# A nanobody against a Butyrivibrio YjjG nucleotidase

The target is a noncanonical pyrimidine nucleotidase of the YjjG family, from Butyrivibrio. The binder is a 117-residue nanobody.

Target sequence: MSKYKYLLFDIDDTLINFEKSFHNCAAKVLELGGCEITGRNVRRFKELNDIVWFSSGLEDIYEPYIKENYHRLYHKYVEDSLDKAINEFGLKGNYDDLMTCFNHSLGEEAHVNENAVKVLNILKDKYTLAVATNGLTIIQPYKLTKLPKVFDKIFISEEMNCMKPYPEYFKYITGYFNCQPEECLMIGDSLVNDIGGAGNSGIDSCYYNPGYLKKKAEIQPVYEIHDFVELLDIV

Starting nanobody: QVQLQESGGGLVQAGGSLRLSCKASGIIFRLYDMTWYRQAPGKERELVALIMTNGFVFTVDSVKGRFTISRDNVQNTVYLEMNNLKPEDTAVYYCNAEHDRTDEEYWGQGTQVTVSS

Structure prediction before any mutation:
């Protein structure tokens, strides 16, 4: 019998495959914008998005400027990504329609982690399940579209005006459930945001690492899994 | 040298099913995005379904839920499972291979699919 009562799940590269979901989104935006849907064009759109993401500075989450401006910079990243795609592919049509498609299609057409779906359906009867996600209120809820309706709450960083890995984010969650940090388990793929963030807040962590990536010495998860079904052996 | 050979087309009643195959030779198949296109008489060639080297799948809305693309990298073959066929699906279906990193592109000769009402 597990000591945990609350299981907190990240979305991107934990419950859904971000790259494949983005490819679906790219195909929808290209189609709406009158551009041919090819593997090359879909792959290029993803590359443009990655260029904008890494130049945004958003991964440097402990930088004071990033902390203070996180959601504004996140909005800019989304806008700049679409702007680069419009310019490179010569996308036609209404900008607001393209932006709405870009914001919603990632989630509405998401590629779900099927083993995560199986595990969530098993765990929902024993645990309170919640989502803990950094991102925007106009984007993140759509990412649950193809997932089972099992989550008690979705904790979106923009809605809370704080983000992982900061303690304020996790304190909001334990306050919401009126629980102790020891009763929670954070499951995610980000060493900094999920594992480090949970650890800094006294919350046990489960590192989802299907790619067998090397850990950083100073960020040690309580558990590590490589296939989502392994979570059943932990909780 | 390089060949894409479609098969599995034919005449079928509305509501029926067909499975198209496209066998590739002369390429390192796992390095190519595979696409099914179709062209009805008097119409432009249109995308039906795409499967990329990393397993990403895209299917156009008009056939979504009815058609499924898949690939077998051991048999060097891409498939199109077509269910609940409609007269509007009548077309020549073409297999396309596009290298995921270069401008290399190859086309098959096409296979006829005819759906009778």
């Amino acid at each position: 019998m597990s000591k945990y009562k609350y299981l907190l799940f990240d979305i991107d590269d934990t419950l859904i495959n971000f790259e494949k979901s983005f490819h679906n989104c790219a195909a929808k935006v290209l189609e709406l914008g009158g551009c041919e849907i090819t593997g090359r064009n879909v792959r290029r759109f993803k590359e443009l998005n990655d260029i904008v993401w890494f130049s945004s500075g958003l991964e440097d989450i402990y930088e004071p400027y990033i902390k203070e401006n996180y959601h504004r910079l996140y909005h800019k990243y989304v806008e700049d990504s679409l702007d680069k795609a419009i310019n490179e592919f010569g996308l036609k049509g209404n900008y607001d329609d393209l932006m709405t498609c870009f914001n919603h299609s990632l989630g509405e057409e998401a590629h779900v982690n099927e083993n995560a779906v199986k595990v969530l359906n098993i765990l929902k009867d024993k645990y309170t399940l919640a989502v803990a996600t950094n991102g925007l209120t106009i984007i993140q809820p759509y990412k649950l579209t193809k997932l089972p309706k099992v989550f008690d709450k979705i904790f979106i960083s923009e809605e809370m005006n704080c983000m992982k890995p900061y303690p304020e984010y996790f304190k909001y969650i334990t306050g919401y459930f009126n629980c102790q940090p020891e009763e929670c388990l954070m499951i995610g793929d980000s060493l900094v945001n999920d594992i480090g963030g949970a650890g800094n807040s006294g919350i046990d962590s489960c590192y989802y690492n299907p790619g067998y990536l090397k850990k950083k010495a100073e960020i040690q998860p309580v558990y590590e899994i490589h296939d989502f079904v392994e979570l059943l052996d932990i909780v | 040298q390089v060949q894409l050979q479609e098969s599995g087309g034919g005449l079928v009643q509305a509501g029926g099913s067909l499975r198209l195959s496209c066998k590739a030779s002369g390429i390192i198949f796992r390095l190519y995005d595979m696409t099914w296109y179709r062209q009805a008489p008097g119409k432009e060639r249109e995308l039906v379904a795409l499967i990329m080297t990393n397993g990403f799948v895209f299917t156009v809305d008009s056939v979504k839920g009815r058609f499924t693309i898949s690939r077998d990298n051991v048999q060097n073959t891409v498939y199109l499972e077509m269910n609940n066929l409609k007269p509007e699906d009548t077309a020549v279906y073409y297999c396309n291979a596009e290298h995921d990193r270069t401008d290399e592109e190859y086309w098959g000769q096409g296979t006829q699919v005819t759906v009778s009402s």

The site comprises a helical stretch from Lys20 to Glu31, a loop from Glu36 to Thr38, and a helical stretch from Gly39 to Arg43, with Glu109 and His111 nearby. Numbering runs sequentially along each chain and follows no antibody scheme.

All structures and outcomes here are computed predictions, untested by experiment. Each round modifies the parent, meaning the best design so far.

## Round 1: p.Leu50Val

The substitution p.Leu50Val is predicted to weaken binding greatly. In the parent, Leu50 of CDR2 rests against target Gly39; with valine, no reliable binding pose emerges. Glycine has no side chain to reach toward the binder, so leucine's extra length may be needed to close the gap. Leu50 stays.

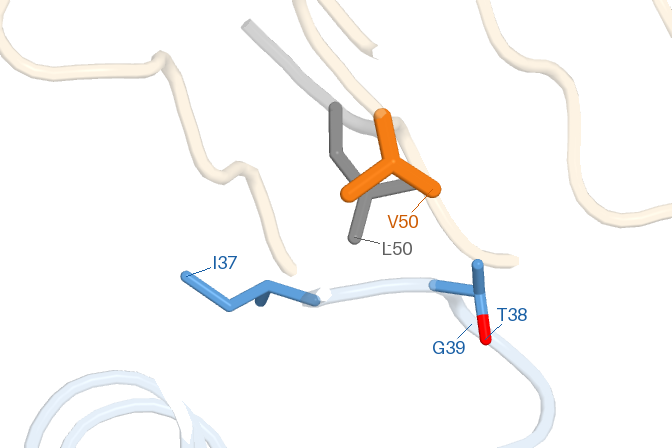
The p.Leu50Val site, with the old side chain gray, the new one orange, and target Ile37, Thr38 and Gly39 blue. The close-ups each come from a single predicted structure, whose polar contacts are dashed; the description keeps to bonds found in a majority of the models.

## Round 2: p.Phe56Val and p.Phe58Tyr

For predicted binding, p.Phe56Val with p.Phe58Tyr is beneficial. In CDR2, Phe56 lies against target His23 and Asn24, whereas the smaller valine meets Lys20 and His23. Tyr58 keeps the old ring's contacts with target Ala27 and Ile37 and adds a hydrogen bond to Glu31, a natural partner for its hydroxyl.

Nearby, binder Met52 now touches target His23, and binder Asn54 gains hydrogen bonds to Lys20 and His23. Either substitution could account for the improvement, and both are carried forward.

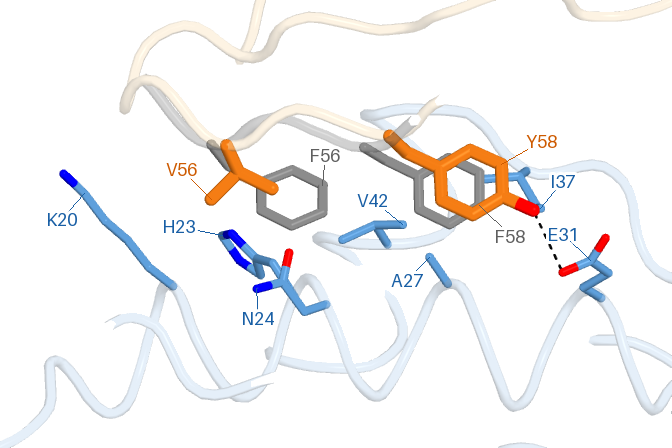
The p.Phe56Val and p.Phe58Tyr sites, with target residues including Lys20, His23, Glu31 and Ile37.

## Round 3: p.Asp33Thr

With p.Asp33Thr in place, the binder is expected to underperform the parent. Asp33 of CDR1 forms a salt bridge with target Arg43, while the neutral threonine sits against Gly39. New contacts from binder Leu50, Glu98 and Asp100 apparently fail to make up for the lost charge pair. Asp33 is retained.

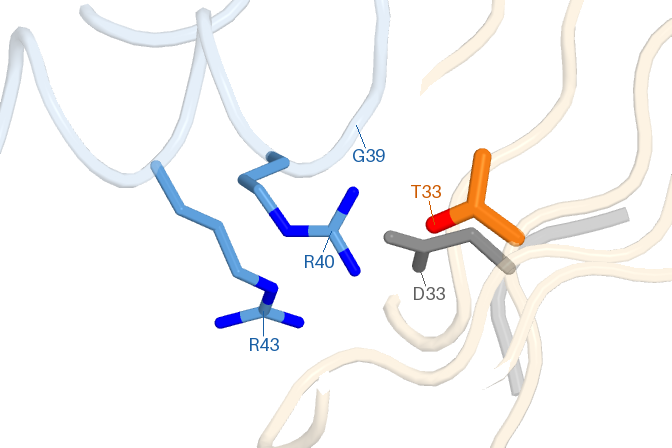
The p.Asp33Thr site with target Gly39, Arg40 and Arg43.

## Round 4: p.Met52Ser and p.Tyr58Arg

The form carrying p.Met52Ser and p.Tyr58Arg is modelled to grip the target far less tightly, and it cannot be placed with confidence. In the parent, Met52 spans target His23, Gly39, Val42 and Arg43, a surface probably too broad for serine. Arginine at binder position 58 gives up the ring that lies against target Ala27 and Ile37. The two effects cannot be separated, and both changes are dropped.

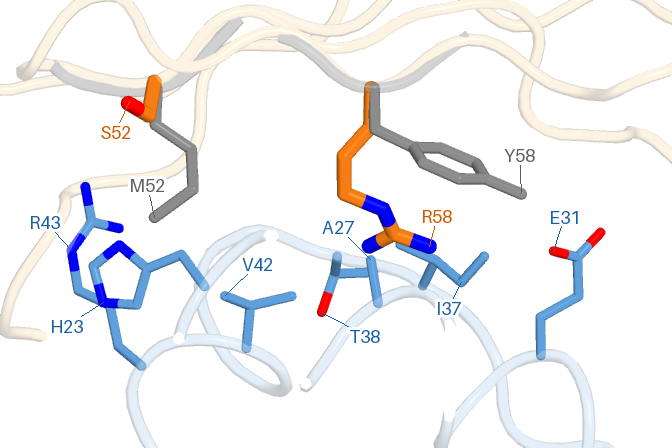
The p.Met52Ser and p.Tyr58Arg variant laid onto the parent's pose, with target residues including His23, Glu31, Ile37 and Arg43.

## Round 5: p.Ile28Thr and p.Glu105Asn

The variant with p.Ile28Thr and p.Glu105Asn is predicted to bind more avidly than the parent. Neither position 28 in CDR1 nor position 105 in CDR3 touches the target consistently, before or after, so the contacts do not explain the gain. Both substitutions enter the parent.

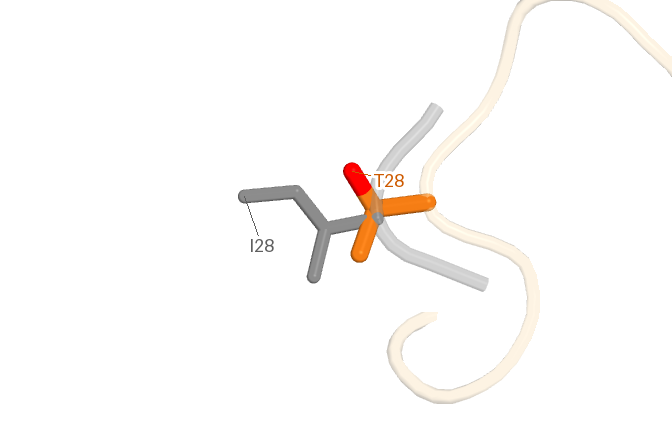
The p.Ile28Thr site, with no target residue near enough to draw.

## Round 6: p.Val56Thr

With p.Val56Thr, computed binding deteriorates relative to the parent. Threonine keeps valine's contact with target His23 but loses Lys20, and binder Leu50 parts from target Thr38. The two side chains are similar in shape, which suggests that a methyl suits this spot better than a hydroxyl, perhaps because it can lie along lysine's hydrocarbon stem. Val56 stays.

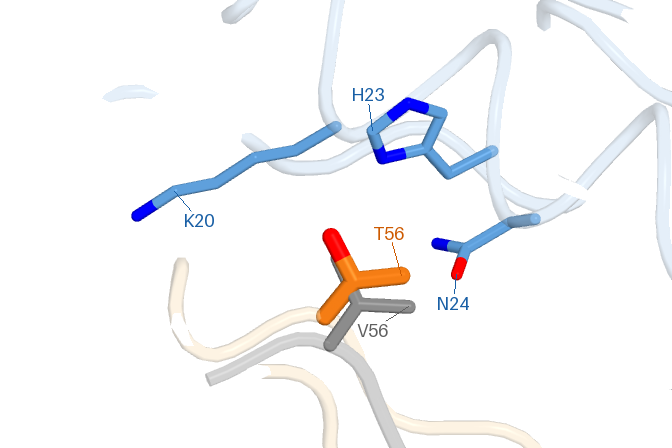
The p.Val56Thr site with target Lys20, His23 and Asn24.

## Round 7: p.Asp33Arg and p.Thr102Tyr

Together, p.Asp33Arg and p.Thr102Tyr sharply weaken predicted binding, leaving no dependable pose. In the parent, Asp33 pairs with target Arg43, and Thr102 of CDR3 makes a backbone hydrogen bond to target Arg40. Reversing the charge could repel these arginines, and a bulky tyrosine could disturb the loop, but neither change is tested alone. The parent stands.

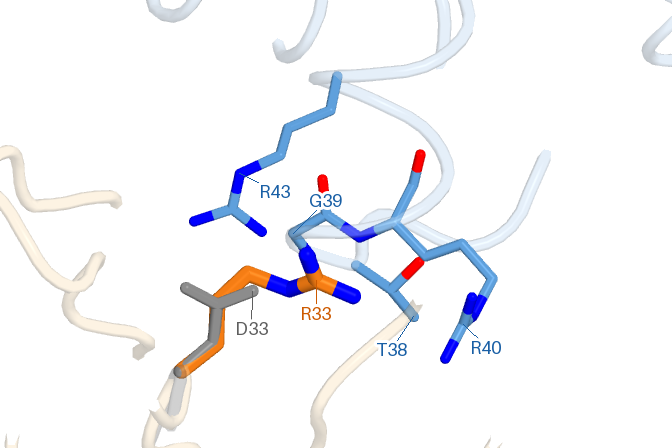
The p.Asp33Arg site laid onto the parent's pose, with target Thr38, Gly39, Arg40 and Arg43.

## Round 8: p.Glu98Gln

For modelled binding, p.Glu98Gln is essentially inconsequential. Glu98 of CDR3 lies against target Arg40 and forms a salt bridge with it, whereas glutamine only brushes Thr38 and Arg40. Binder Tyr58 meanwhile gains packing against target Glu31. The bridge seems dispensable, possibly because binder Asp103 also pairs with that arginine. The parent keeps Glu98.

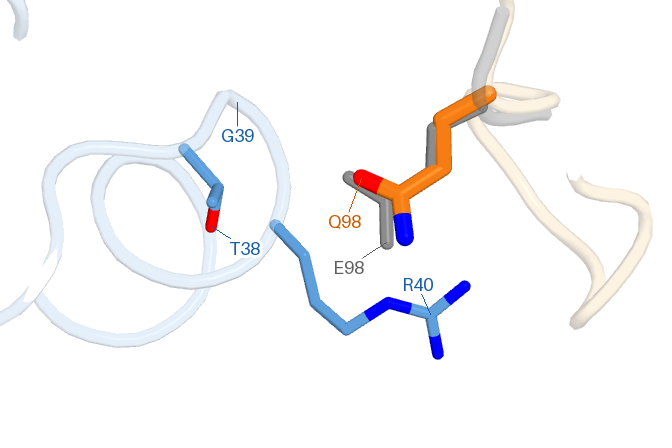
The p.Glu98Gln site with target Thr38, Gly39 and Arg40.

## Round 9: p.Asn54Gly and p.Asp100Gln

With p.Asn54Gly and p.Asp100Gln in place, the binder is predicted to fall far short of the parent. Asn54 of CDR2 rests on target Lys20, makes a backbone hydrogen bond to it, and also hydrogen-bonds to His23. Glycine retains only a glancing contact with Lys20. Binder position 100, in CDR3, hardly reaches target Arg43 in either form. The contacts point toward position 54 as the cause without proving it. Neither change is kept.

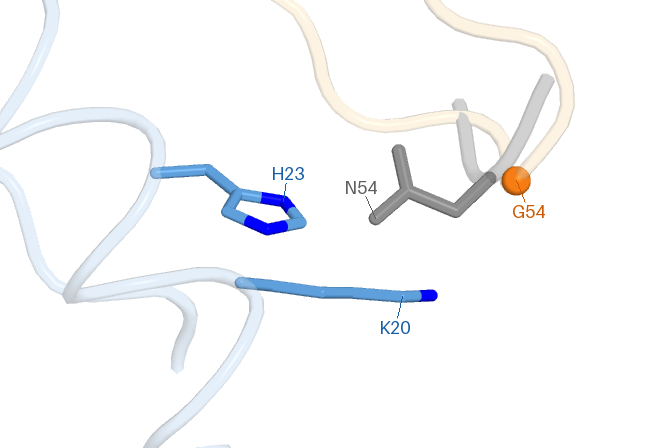
The p.Asn54Gly site with target Lys20 and His23.

## Round 10: p.Asn54Arg

The p.Asn54Arg form is expected to hold the target much less tightly. Arginine loses asparagine's hydrogen bonds and merely grazes target Glu19 and Lys20. Packing also disappears between binder Val56 and target His23, and between binder Glu98 and target Arg40. A long, positive side chain beside a lysine plausibly unsettles the wider interface. Asn54 stays.

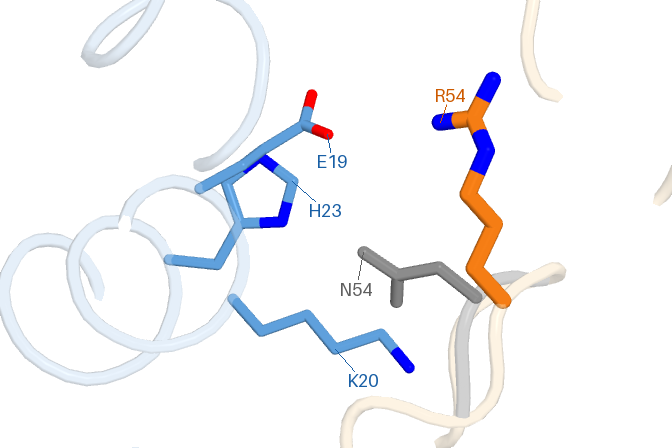
The p.Asn54Arg site with target Glu19, Lys20 and His23.

## Round 11: p.Met52His and p.Asn54Gly

The variant with p.Met52His and p.Asn54Gly is predicted to bind far less avidly than the parent, and its placement on the target is uncertain. A rigid, polar histidine may fit poorly where flexible methionine reaches from target His23 to Arg43, while glycine has no side chain to offer Lys20 or His23. Either could be responsible, and both are discarded.

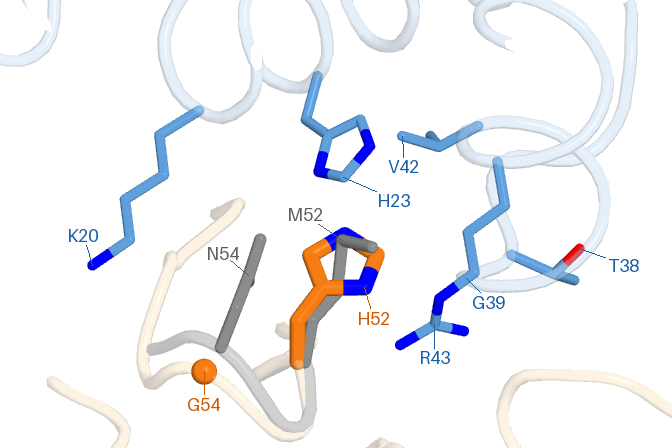
The p.Met52His and p.Asn54Gly variant laid onto the parent's pose, with target residues including Lys20, His23, Val42 and Arg43.

## Round 12: p.Asn54Asp

With p.Asn54Asp, modelled binding declines relative to the parent. Aspartate preserves the backbone hydrogen bond to target Lys20 but loses the packing there and the bond to His23. Binder Leu50 and Glu98 also lose packing against target Thr38 and Arg40, respectively.

The setback is milder than with arginine, perhaps because aspartate keeps asparagine's shape. It lacks the amide's hydrogen-bond donor, however, and a negative charge near lysine apparently does not compensate. Asn54 is retained.

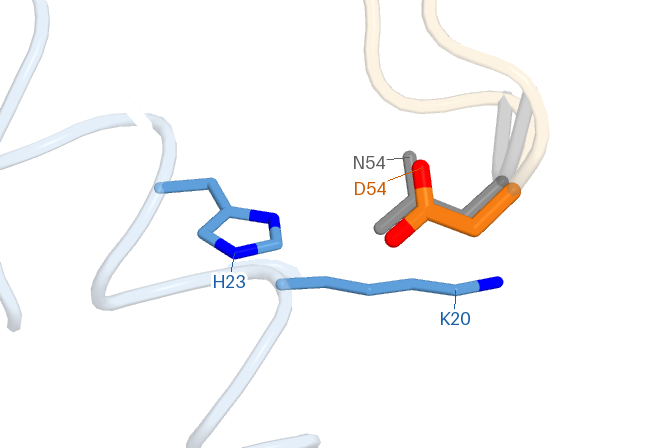
The p.Asn54Asp site with target Lys20 and His23.

## Round 13: p.Glu98Asp

The substitution p.Glu98Asp has no appreciable effect on predicted binding. The shorter acid maintains both the packing and the salt bridge with target Arg40. Together with round 8, this suggests that the position tolerates modest changes in length or charge. The parent is unchanged.

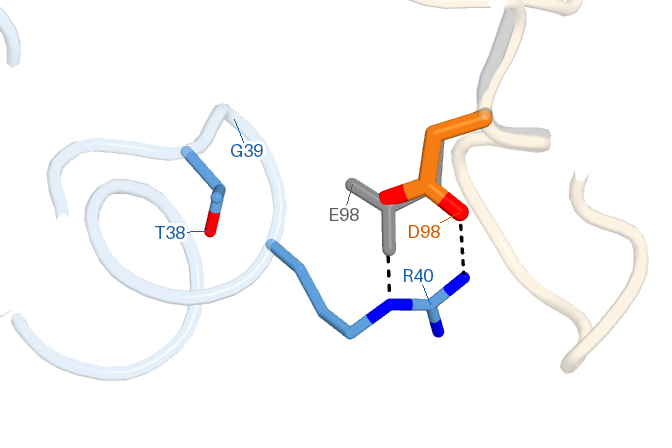
The p.Glu98Asp site with target Thr38, Gly39 and Arg40.

## Round 14: p.Val57Ala

For computed binding, p.Val57Ala is beneficial. This CDR2 position only skims target Asn24 with either residue, and the new contacts arise elsewhere: binder Leu50, Tyr58 and Val60 settle against target Gly39, Lys28 and Glu31, respectively. Trimming the branched side chain may let the surrounding segment seat more closely. The substitution is kept.

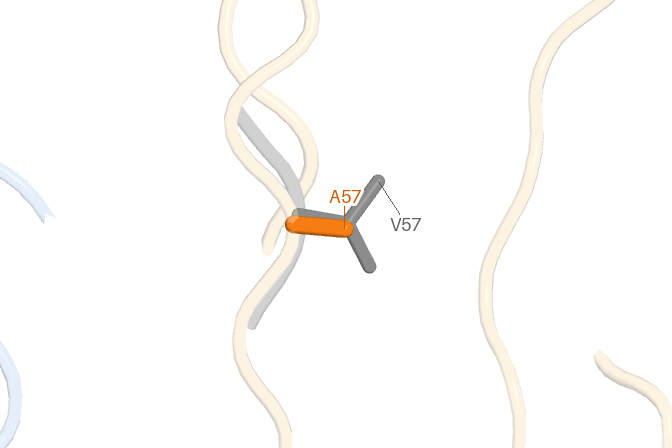
The p.Val57Ala site, with no target residue near enough to draw.

## The resulting design

The best design overall comes from round 14 and carries p.Ile28Thr, p.Phe56Val, p.Val57Ala, p.Phe58Tyr and p.Glu105Asn. It is predicted to bind far better than the starting nanobody, and its interface is modelled with confidence.

Final sequence: QVQLQESGGGLVQAGGSLRLSCKASGITFRLYDMTWYRQAPGKERELVALIMTNGVAYTVDSVKGRFTISRDNVQNTVYLEMNNLKPEDTAVYYCNAEHDRTDENYWGQGTQVTVSS

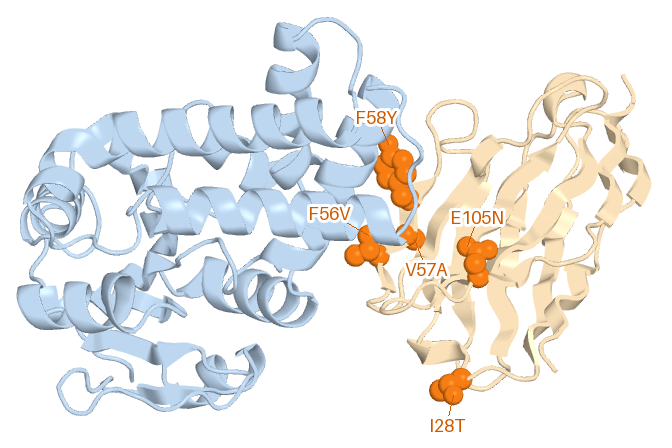
The whole final complex, with the target pale blue, the binder pale orange, and side chains that differ from the start as orange spheres.

## What this target wants from a binder

The predictions favor a closely fitting CDR2. Leu50 and Met52 supply nonpolar reach around target Gly39, while the Asn54 amide and the compact, nonpolar Val56 suit target Lys20 and His23. Tyr58 offers a ring to target Ala27 and Ile37 and a hydrogen bond to Glu31. At binder position 57, alanine is preferred to valine despite little direct contact.

Opposite target Arg43, the predictions favor an acid at binder position 33. Target Arg40 is met by binder Glu98, Thr102 and Asp103, with glutamine or aspartate about as good at position 98. Framework residues Tyr37, Leu47, Val60, Asp61 and Lys64 extend the modelled interface, but their preferences are untested.

The predictions argue against shortening binder Leu50, removing the charge of Asp33, replacing Asn54 or making Val56 polar. Replacing Met52, or putting arginine at position 33 or 58, also looks unfavorable, although that evidence comes only from paired substitutions.